# Mutating a helical minibinder against an Acidisoma phasin

The target, a phasin family protein from Acidisoma (possibly one domain of it): MSDLPNFPGDLTKYFASLNMLPAFPAVTALMETQKRNLAALTAANKLIFEGAQAITQRQVDVVRRQVADATEAARLLATTTNPQERTVLQTEMLKSAYEKSVSDLKEVEDLLRKSSAEALGLVHSRFLEAVDEVKAAVEKKA

The starting binder, 82 residues long: DEEEEELEEAIEKFAEAKEEVKELREEAIELAAEAAEDSDDDDDSSDIAFFAVFVVALLLIMQGYVNSRIDKLQNMFFPLSQ

Modelled complex:
């Protein structure tokens, strides 16, 4: 049992203590709508953290590859004795490291965009559902 | 409830991944520092040290950018209260 009040739950208890028996069906509909809203927010949060974890795991992979590439580059530089060949090789390795880093950042941005779109889509869909629920409640009252 | 348990599990997995990245960052910095120490007299060692420092600098810049973007993502709907 949580001692931490939430706004929908507190309002429901308050209205019940005011003896709102004739409004019982309306209280039940309000509680059901708030339950659905809470579930949507929890699911959106879960999607956000799953996305953050996926991006962070991608960074683990990137760092491991960068270390492996640097180790191989060091080996190649250590075995190249011609100064002109060493300079060309080092320049190519620096260019490659930069290009791979740019590519890695683009992938991170794509993952961020995907995670943001999924979370916003979920919230957007729930908002539209809530509007329809309000419309249906108003029409039944008529 | 079960939805809150699933959310808390996702938060925990994210925290574990963050710690792994931090450990790898520290290892990469140590390797670059070691290469820099070995570069006193030798042009070959100096080239390797410069490359190592460059790669670590790229890594740090990228991690800072990614952390900033992740913070904005997490604050989109549910700002952290501490």
């Amino acid at each position: 049992m949580s001692d931490l009040p939430n706004f929908p739950g507190d309002l429901t208890k308050y209205f019940a203590s005011l003896n709102m028996l004739p409004a019982f069906p309306a209280v039940t509909a309000l509680m059901e709508t708030q339950k659905r809203n809470l579930a949507a927010l929890t699911a959106a949060n879960k999607l956000i953290f799953e996305g953050a974890q996926a991006i962070t795991q991608r960074q683990v992979d990137v760092v491991r590859r960068q270390v492996a590439d640097a180790t191989e580059a060091a080996r190649l530089l250590a075995t190249t004795t011609n100064p002109q060949e060493r300079t060309v090789l080092q320049t190519e390795m620096l260019k490659s490291a930069y290009e791979k880093s740019v590519s890695d950042l683009k992938e991170v941005e794509d993952l961020l965009r995907k995670s943001s779109a999924e979370a916003l889509g979920l919230v957007h869909s729930r908002f539209l559902e809530a509007v329809d629920e309000v419309k249906a409640a108003v029409e039944k009252k008529a | 409830d079960e939805e809150e348990e699933e959310l808390e599990e996702a938060i925990e997995k994210f925290a574990e991944a963050k710690e792994e990245v931090k450990e790898l960052r520290e290892e990469a910095i140590e390797l670059a520092a070691e290469a820099a120490e070995d570069s006193d007299d030798d042009d070959d060692s100096s080239d390797i040290a410069f490359f190592a420092v460059f790669v670590v600098a790229l890594l740090l810049i990228m991690q800072g950018y990614v952390n900033s973007r992740i913070d904005k993502l997490q604050n989109m709907f549910f700002p952290l209260s501490q």

The site ran along the target's helices, and the binder met it with two helices and a tail. Binder helix 1 laid L7, I11 and F14 against target F49, and V21 and L24 near target V60, while binder E6 and E20 formed salt bridges with target K46 and R64.

Helix 2 offered a long, mostly nonpolar face, including binder F51 against target A70, A73, M93 and L94. Binder D44 and D47 paired with target R86, and binder R69 with target E109. In the tail, binder F77 rested on target I48, A119, L120 and V123.

All structures and effects on binding here are computed estimates, and none has been tested by experiment. Each trial made one or more mutations in the running best, initially the starting binder, and was compared with it.

## Trial 1: L58V

Put simply, L58V was predicted to make the binder stick less tightly. Binder L58, in helix 2, had only grazed target A97, Y98 and S101, and the valine variant could not be placed reliably on the target. Valine is shorter and less favorable in a helix, so lost reach or a less stable helix may have been responsible. The starting binder stayed.

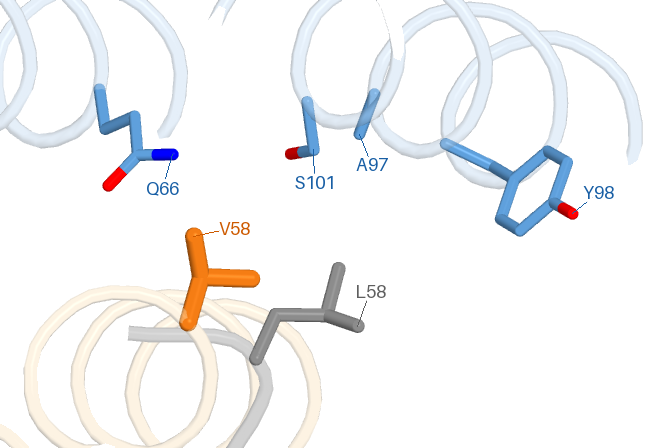
L58V beside target A97, Y98 and S101, with the old side chain gray, the new one orange and target residues blue. In every panel, a dashed line is a polar contact in that particular model; only those that persist from model to model count as bonds in the text.

## Trial 2: F51I+L59H

The F51I+L59H variant looked, in the prediction, like a far worse binder than the running best. In helix 2, F51 had covered target A70, A73, M93 and L94, and L59 had leaned on target V63. The variant gave no trustworthy bound arrangement. Losing a broad aromatic ring and putting polar histidine against valine could each have hurt, but their effects could not be separated. Both were discarded.

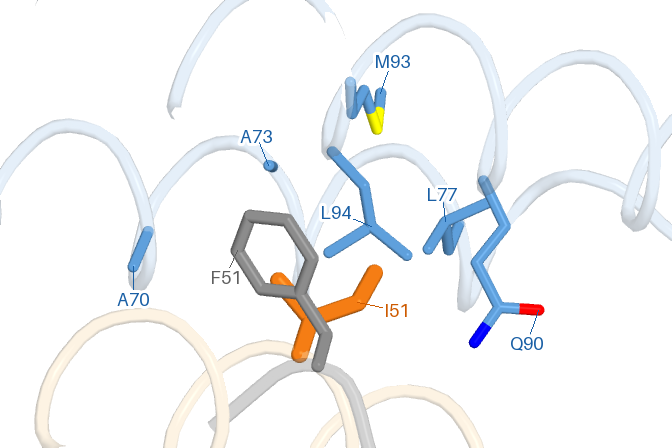
F51I with target A70, A73, M93 and L94.

## Trial 3: Q63E

As for Q63E, the binder was predicted to hold the target far more tightly. Binder Q63, in helix 2, had brushed target Q59 and V63, and the glutamate brushed only Q59. Elsewhere, binder K13 gained contact with target Q53 and binder M62 with target V62, while binder E3 left target A39.

Glutamate adds a negative charge at nearly the same size, but it formed no salt bridge with the target, and these contacts did not explain so large a gain. Q63E was carried forward.

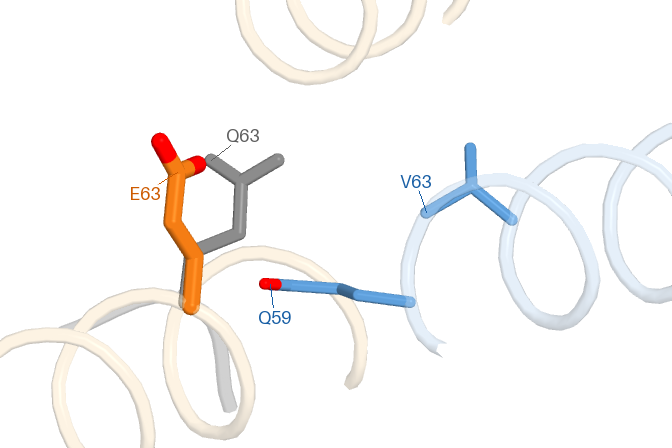
Q63E near target Q59 and V63.

## Trial 4: E3A

With E3A installed, the binder was expected to be inferior. Near the start of helix 1, E3 had rested against target T42 and A43, whereas alanine hardly reached T42. The longer side chain probably supplied useful contact, and an acid at this end of a helix can also stabilize it. E3 was retained.

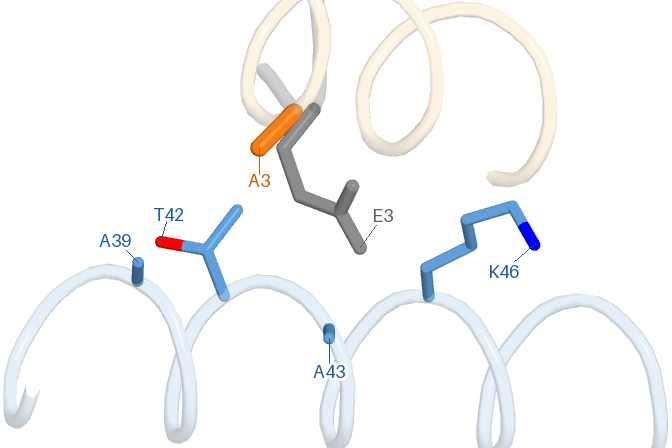
E3A beside target T42 and A43.

## Trial 5: V21N

In short, V21N loosened the binder's predicted grip. Binder V21, in helix 1, had met target Q59 and V60, and asparagine kept only V60. Binder M62 also shifted from target V62 to S101, and binder D47 settled against target R86. An amide is costly to shield from water without a hydrogen-bond partner, which suggested that this spot preferred a nonpolar side chain. The mutation was dropped.

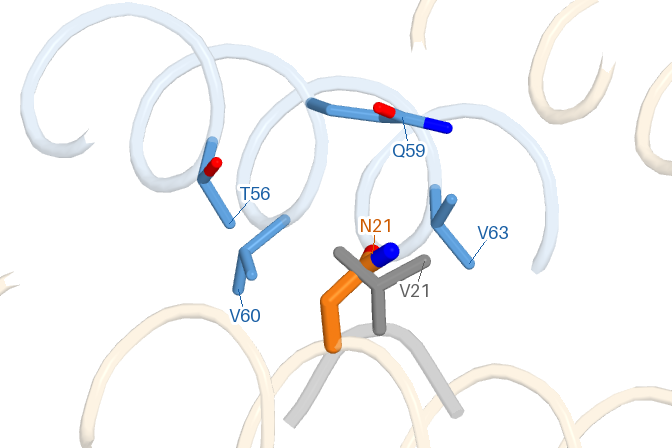
V21N among target T56, Q59, V60 and V63.

## Trial 6: L24A+A52I

The L24A+A52I variant was modeled as a better binder than the running best. In helix 1, L24 had touched target V60, V63 and R64, while alanine kept just V63. In helix 2, binder A52 had lacked a consistent partner, and isoleucine lightly met target A74. Binder V21 shifted from target Q59 to T56.

Less bulk at binder position 24 may have let the helices settle differently, or isoleucine may have added useful nonpolar surface. Neither could be credited alone, and both were carried forward.

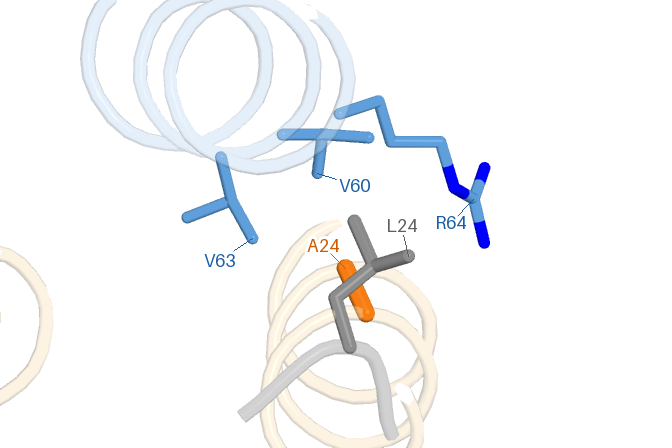
L24A facing target V60, V63 and R64.

## Trial 7: I11K+F54V

For I11K+F54V, predicted binding was about that of the running best. Lysine at binder position 11, in helix 1, lay against target F49 as isoleucine had, plausibly through the carbon stretch of its side chain. Valine at position 54, in helix 2, preserved phenylalanine's contact with target L94. Binder F50 and V55 lost their contacts with target L94 and A70, respectively, without an evident net cost. Neither mutation was adopted.

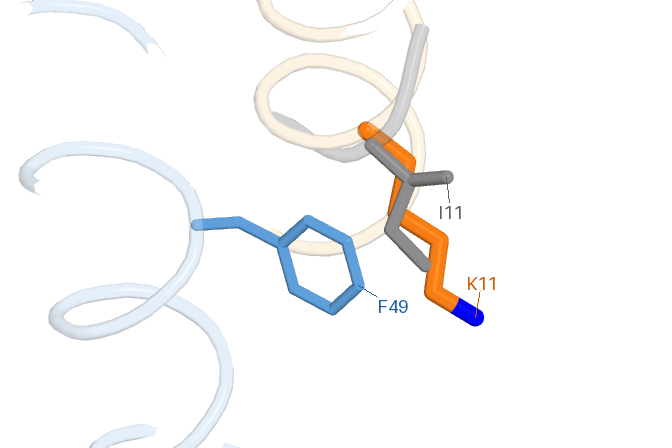
I11K next to target F49.

## Trial 8: Q74A

With Q74A in place, the binder was expected to be roughly equivalent. Binder Q74, late in helix 2, had touched target I48 and A52, and alanine touched target F49 instead. Binder I70 gained target A52 and T56, and binder L58 gained target Y98, while binder F50 lost target L94. The glutamine's amide seemed dispensable on this nonpolar patch, perhaps because other contacts compensated. The running best was unchanged.

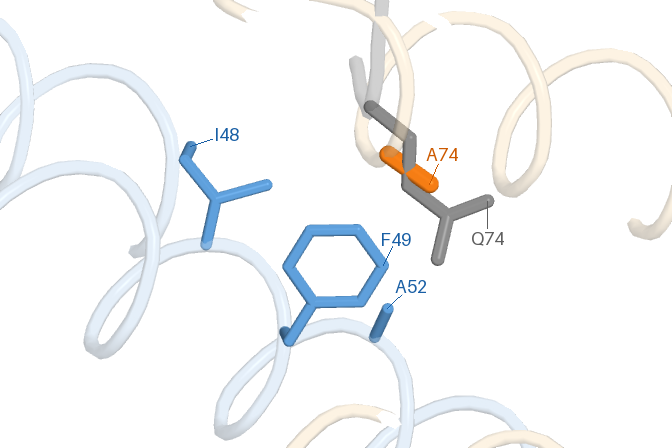
Q74A with target I48, F49 and A52.

## Trial 9: E4K+A24E

Put simply, E4K+A24E weakened the computed binding. At binder position 4, early in helix 1, glutamate and lysine alike only skimmed target T42. Glutamate at position 24 kept alanine's contact with target V63 and added a salt bridge to target R64.

A new salt bridge was therefore no guarantee of improvement. Burying charge beside valine may have been costly, or lysine may have destabilized the start of the helix. Both mutations were rejected.

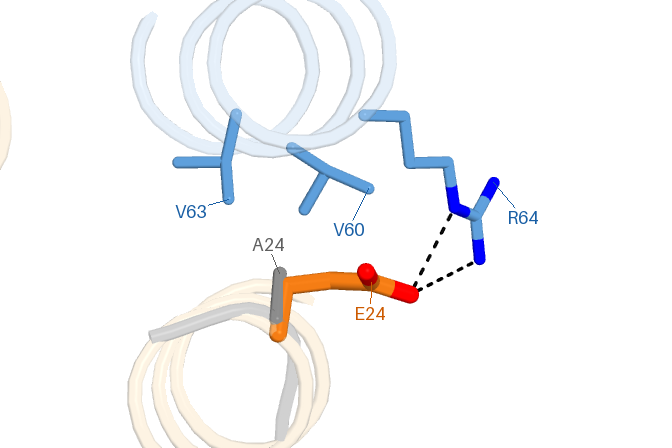
A24E near target V63 and R64.

## Trial 10: L59I+M76F

The L59I+M76F variant looked neither better nor worse than the running best in predicted binding. In helix 2, isoleucine at position 59 kept leucine's contacts with target V63 and Q66. Binder M76 had lain against target S116 and L120, but the more rigid phenylalanine found no lasting partner, and neighboring F77 lost target A44. This hinted that the methionine's contacts mattered little, unless L59I offset their loss. The pair was not kept.

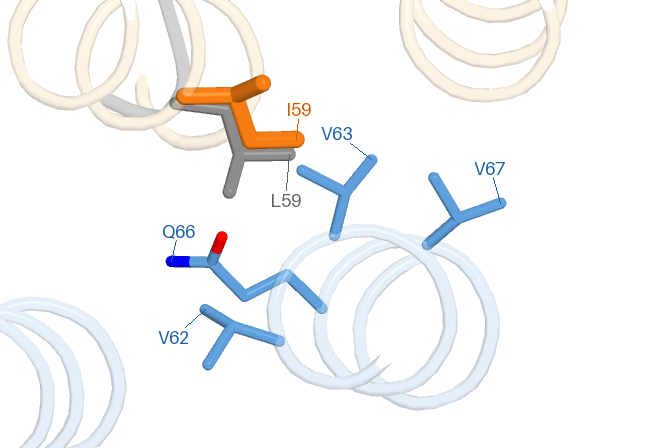
L59I alongside target V63 and Q66.

## Trial 11: A24L+D47S

Turning to A24L+D47S, the binder was predicted to hold the target more loosely. Leucine at position 24 regained target V60 and R64 in addition to V63, and binder V21 moved from target T56 back to Q59. Early in helix 2, serine at position 47 kept the backbone hydrogen bond to target Q90 and added another to it, but lost aspartate's salt bridge with target R86.

Either the missing charge pair or the restored bulk could have caused the decline. Binder A24 and D47 stayed.

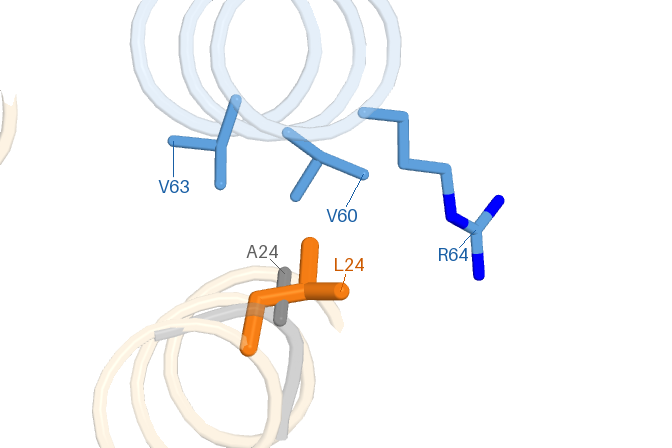
A24L against target V60, V63 and R64.

## Trial 12: V21L+F77T

With V21L+F77T installed, the binder was expected to be superior. Leucine at position 21 kept valine's contacts with target T56 and V60 and also reached Q59. In the tail, F77 had touched target A44, I48, A119, L120 and V123, whereas the smaller, more polar threonine sat against target N45, I48 and F49. Binder L58 gained target S101 and binder L73 moved from target S116 to A52, while binder F50 and Y65 drew away from target L94 and E109, respectively.

Leucine's longer nonpolar reach was a plausible benefit, consistent with asparagine's poor showing there, though this trial alone could not divide the credit. Both mutations were carried forward.

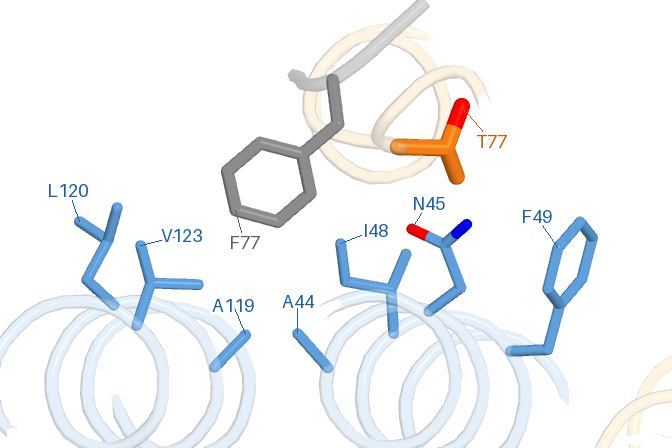
F77T among target N45, I48, F49, A119, L120 and V123.

## Trial 13: I11K+T77F

In short, I11K+T77F left the predicted grip much as before. Binder K11 again preserved isoleucine's contact with target F49. Phenylalanine at binder position 77 kept target I48 but exchanged N45 and F49 for A119 and L120. Other contacts came and went along helix 2, and the two arrangements appeared comparably useful. Neither mutation was taken up.

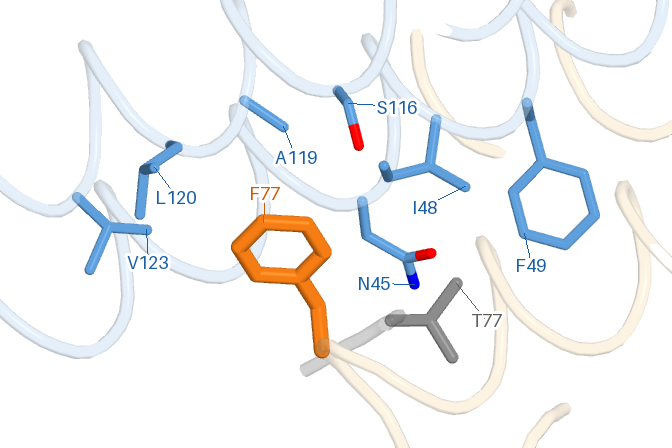
T77F, from the paired mutation, with target N45, I48, F49, A119 and L120.

## Trial 14: T77F

The T77F variant was computed to be neither a better nor a worse binder than the running best. The ring left threonine's partners, target N45 and F49, and returned to target A44, A119, L120 and V123, with I48 common to both.

This reversal separated the mutations of trial 12. Since undoing F77T cost nothing evident while L21 remained, V21L most likely supplied that gain. Binder T77 was retained.

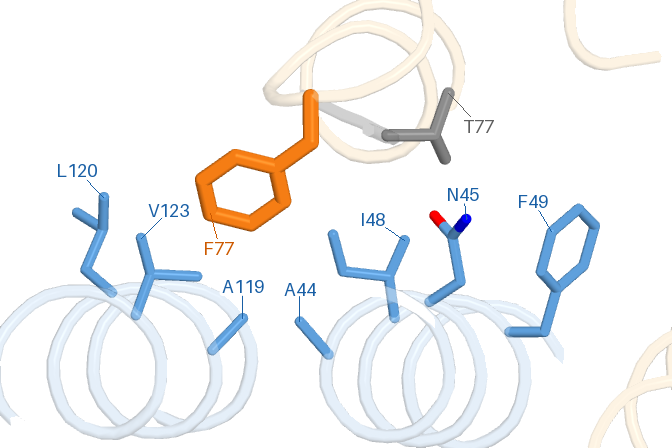
T77F alone, surrounded by target A44, I48, A119, L120 and V123.

## Trial 15: I11L

As for I11L, the modeled binder held the target about as well as the running best. Leucine, like isoleucine, offered a nonpolar surface to target F49, and the different branching seemed unimportant. Binder E3, K13 and L58 picked up target T42, Q53 and A97, respectively, without a clear benefit. I11 stayed.

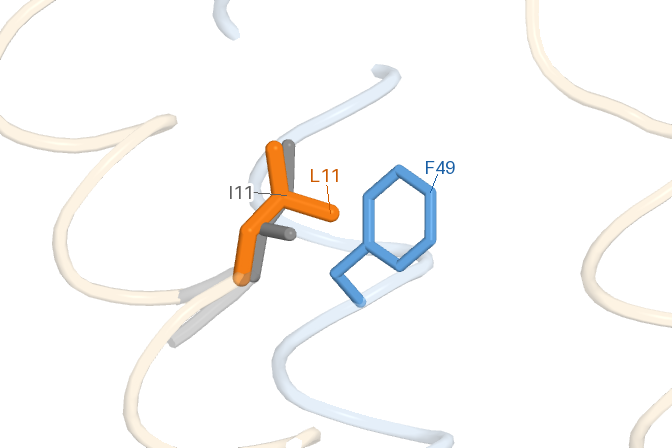
I11L beside target F49.

## Trial 16: I11K

With only I11K installed, the binder was expected to be equivalent. Lysine maintained the contact with target F49, and binder Y65 regained close contact with target E109. Tolerance of a charge suggested that position 11 was partly exposed, letting the carbon chain touch the ring while the amine remained in water. The mutation was not adopted.

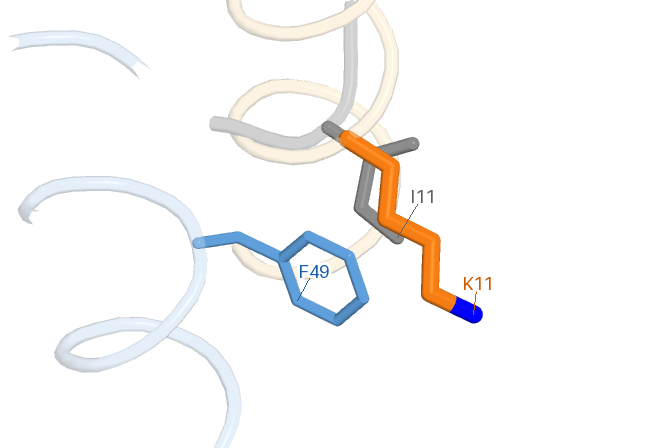
I11K alone, next to target F49.

## Trial 17: L59I

Put simply, L59I left predicted binding about where it was. Isoleucine met target V63 and Q66 just as leucine had, and binder I70 gained target T56. Either nonpolar isomer apparently served. This also suggested that M76F had been tolerated in trial 10, with no gain from L59I masking a loss. Binder L59 remained.

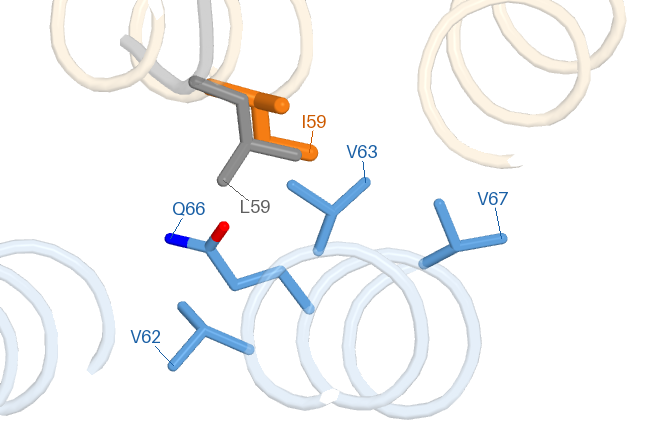
L59I alone, with target V63 and Q66.

## The final design

The overall best came from trial 12 and carried V21L+L24A+A52I+Q63E+F77T. It was predicted to bind far better than the starting design, with a confidently modeled interface.

Its sequence: DEEEEELEEAIEKFAEAKEELKEAREEAIELAAEAAEDSDDDDDSSDIAFFIVFVVALLLIMEGYVNSRIDKLQNMTFPLSQ

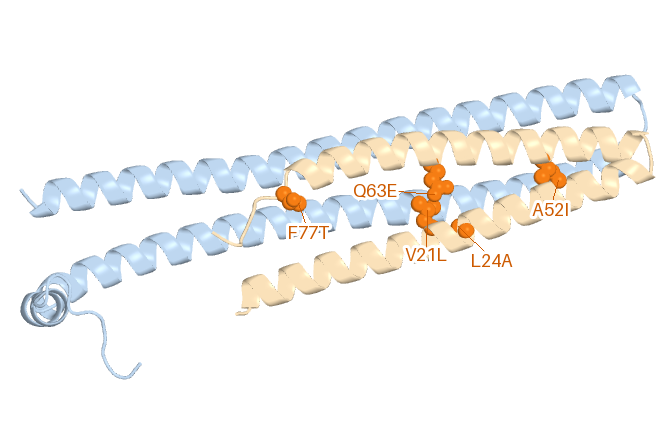
The final complex, with the target pale blue, the binder pale orange and side chains that differ from the start shown as orange spheres.

## What this target wants from a binder

The predictions favored a long nonpolar face with charge pairs along its edges. In helix 1, binder L7 and F14 covered target F49, and position 21 did best with leucine against target T56, Q59 and V60. In helix 2, binder I48 and F51 covered the patch around target A74, L77 and L94, while L58 sat by target S101 and L59, or equally isoleucine, by target V63. Binder E6, E20, E27, D47 and R69 paired with target K46, R64, R64, R86 and E109, respectively, though none was mutated alone.

Glutamate at binder position 63 gave the largest predicted gain, for reasons the contacts left unclear, and alanine at 24 with isoleucine at 52 was favored as a pair. There was latitude at position 11 (isoleucine, leucine or lysine), 74 (glutamine or alanine) and 77 (threonine or phenylalanine).

The predictions disfavored shortening binder E3 to alanine or L58 to valine, and placing asparagine at 21. They also disfavored E4K+A24E, A24L+D47S and, most strongly, F51I+L59H, with the responsible member of each pair unresolved.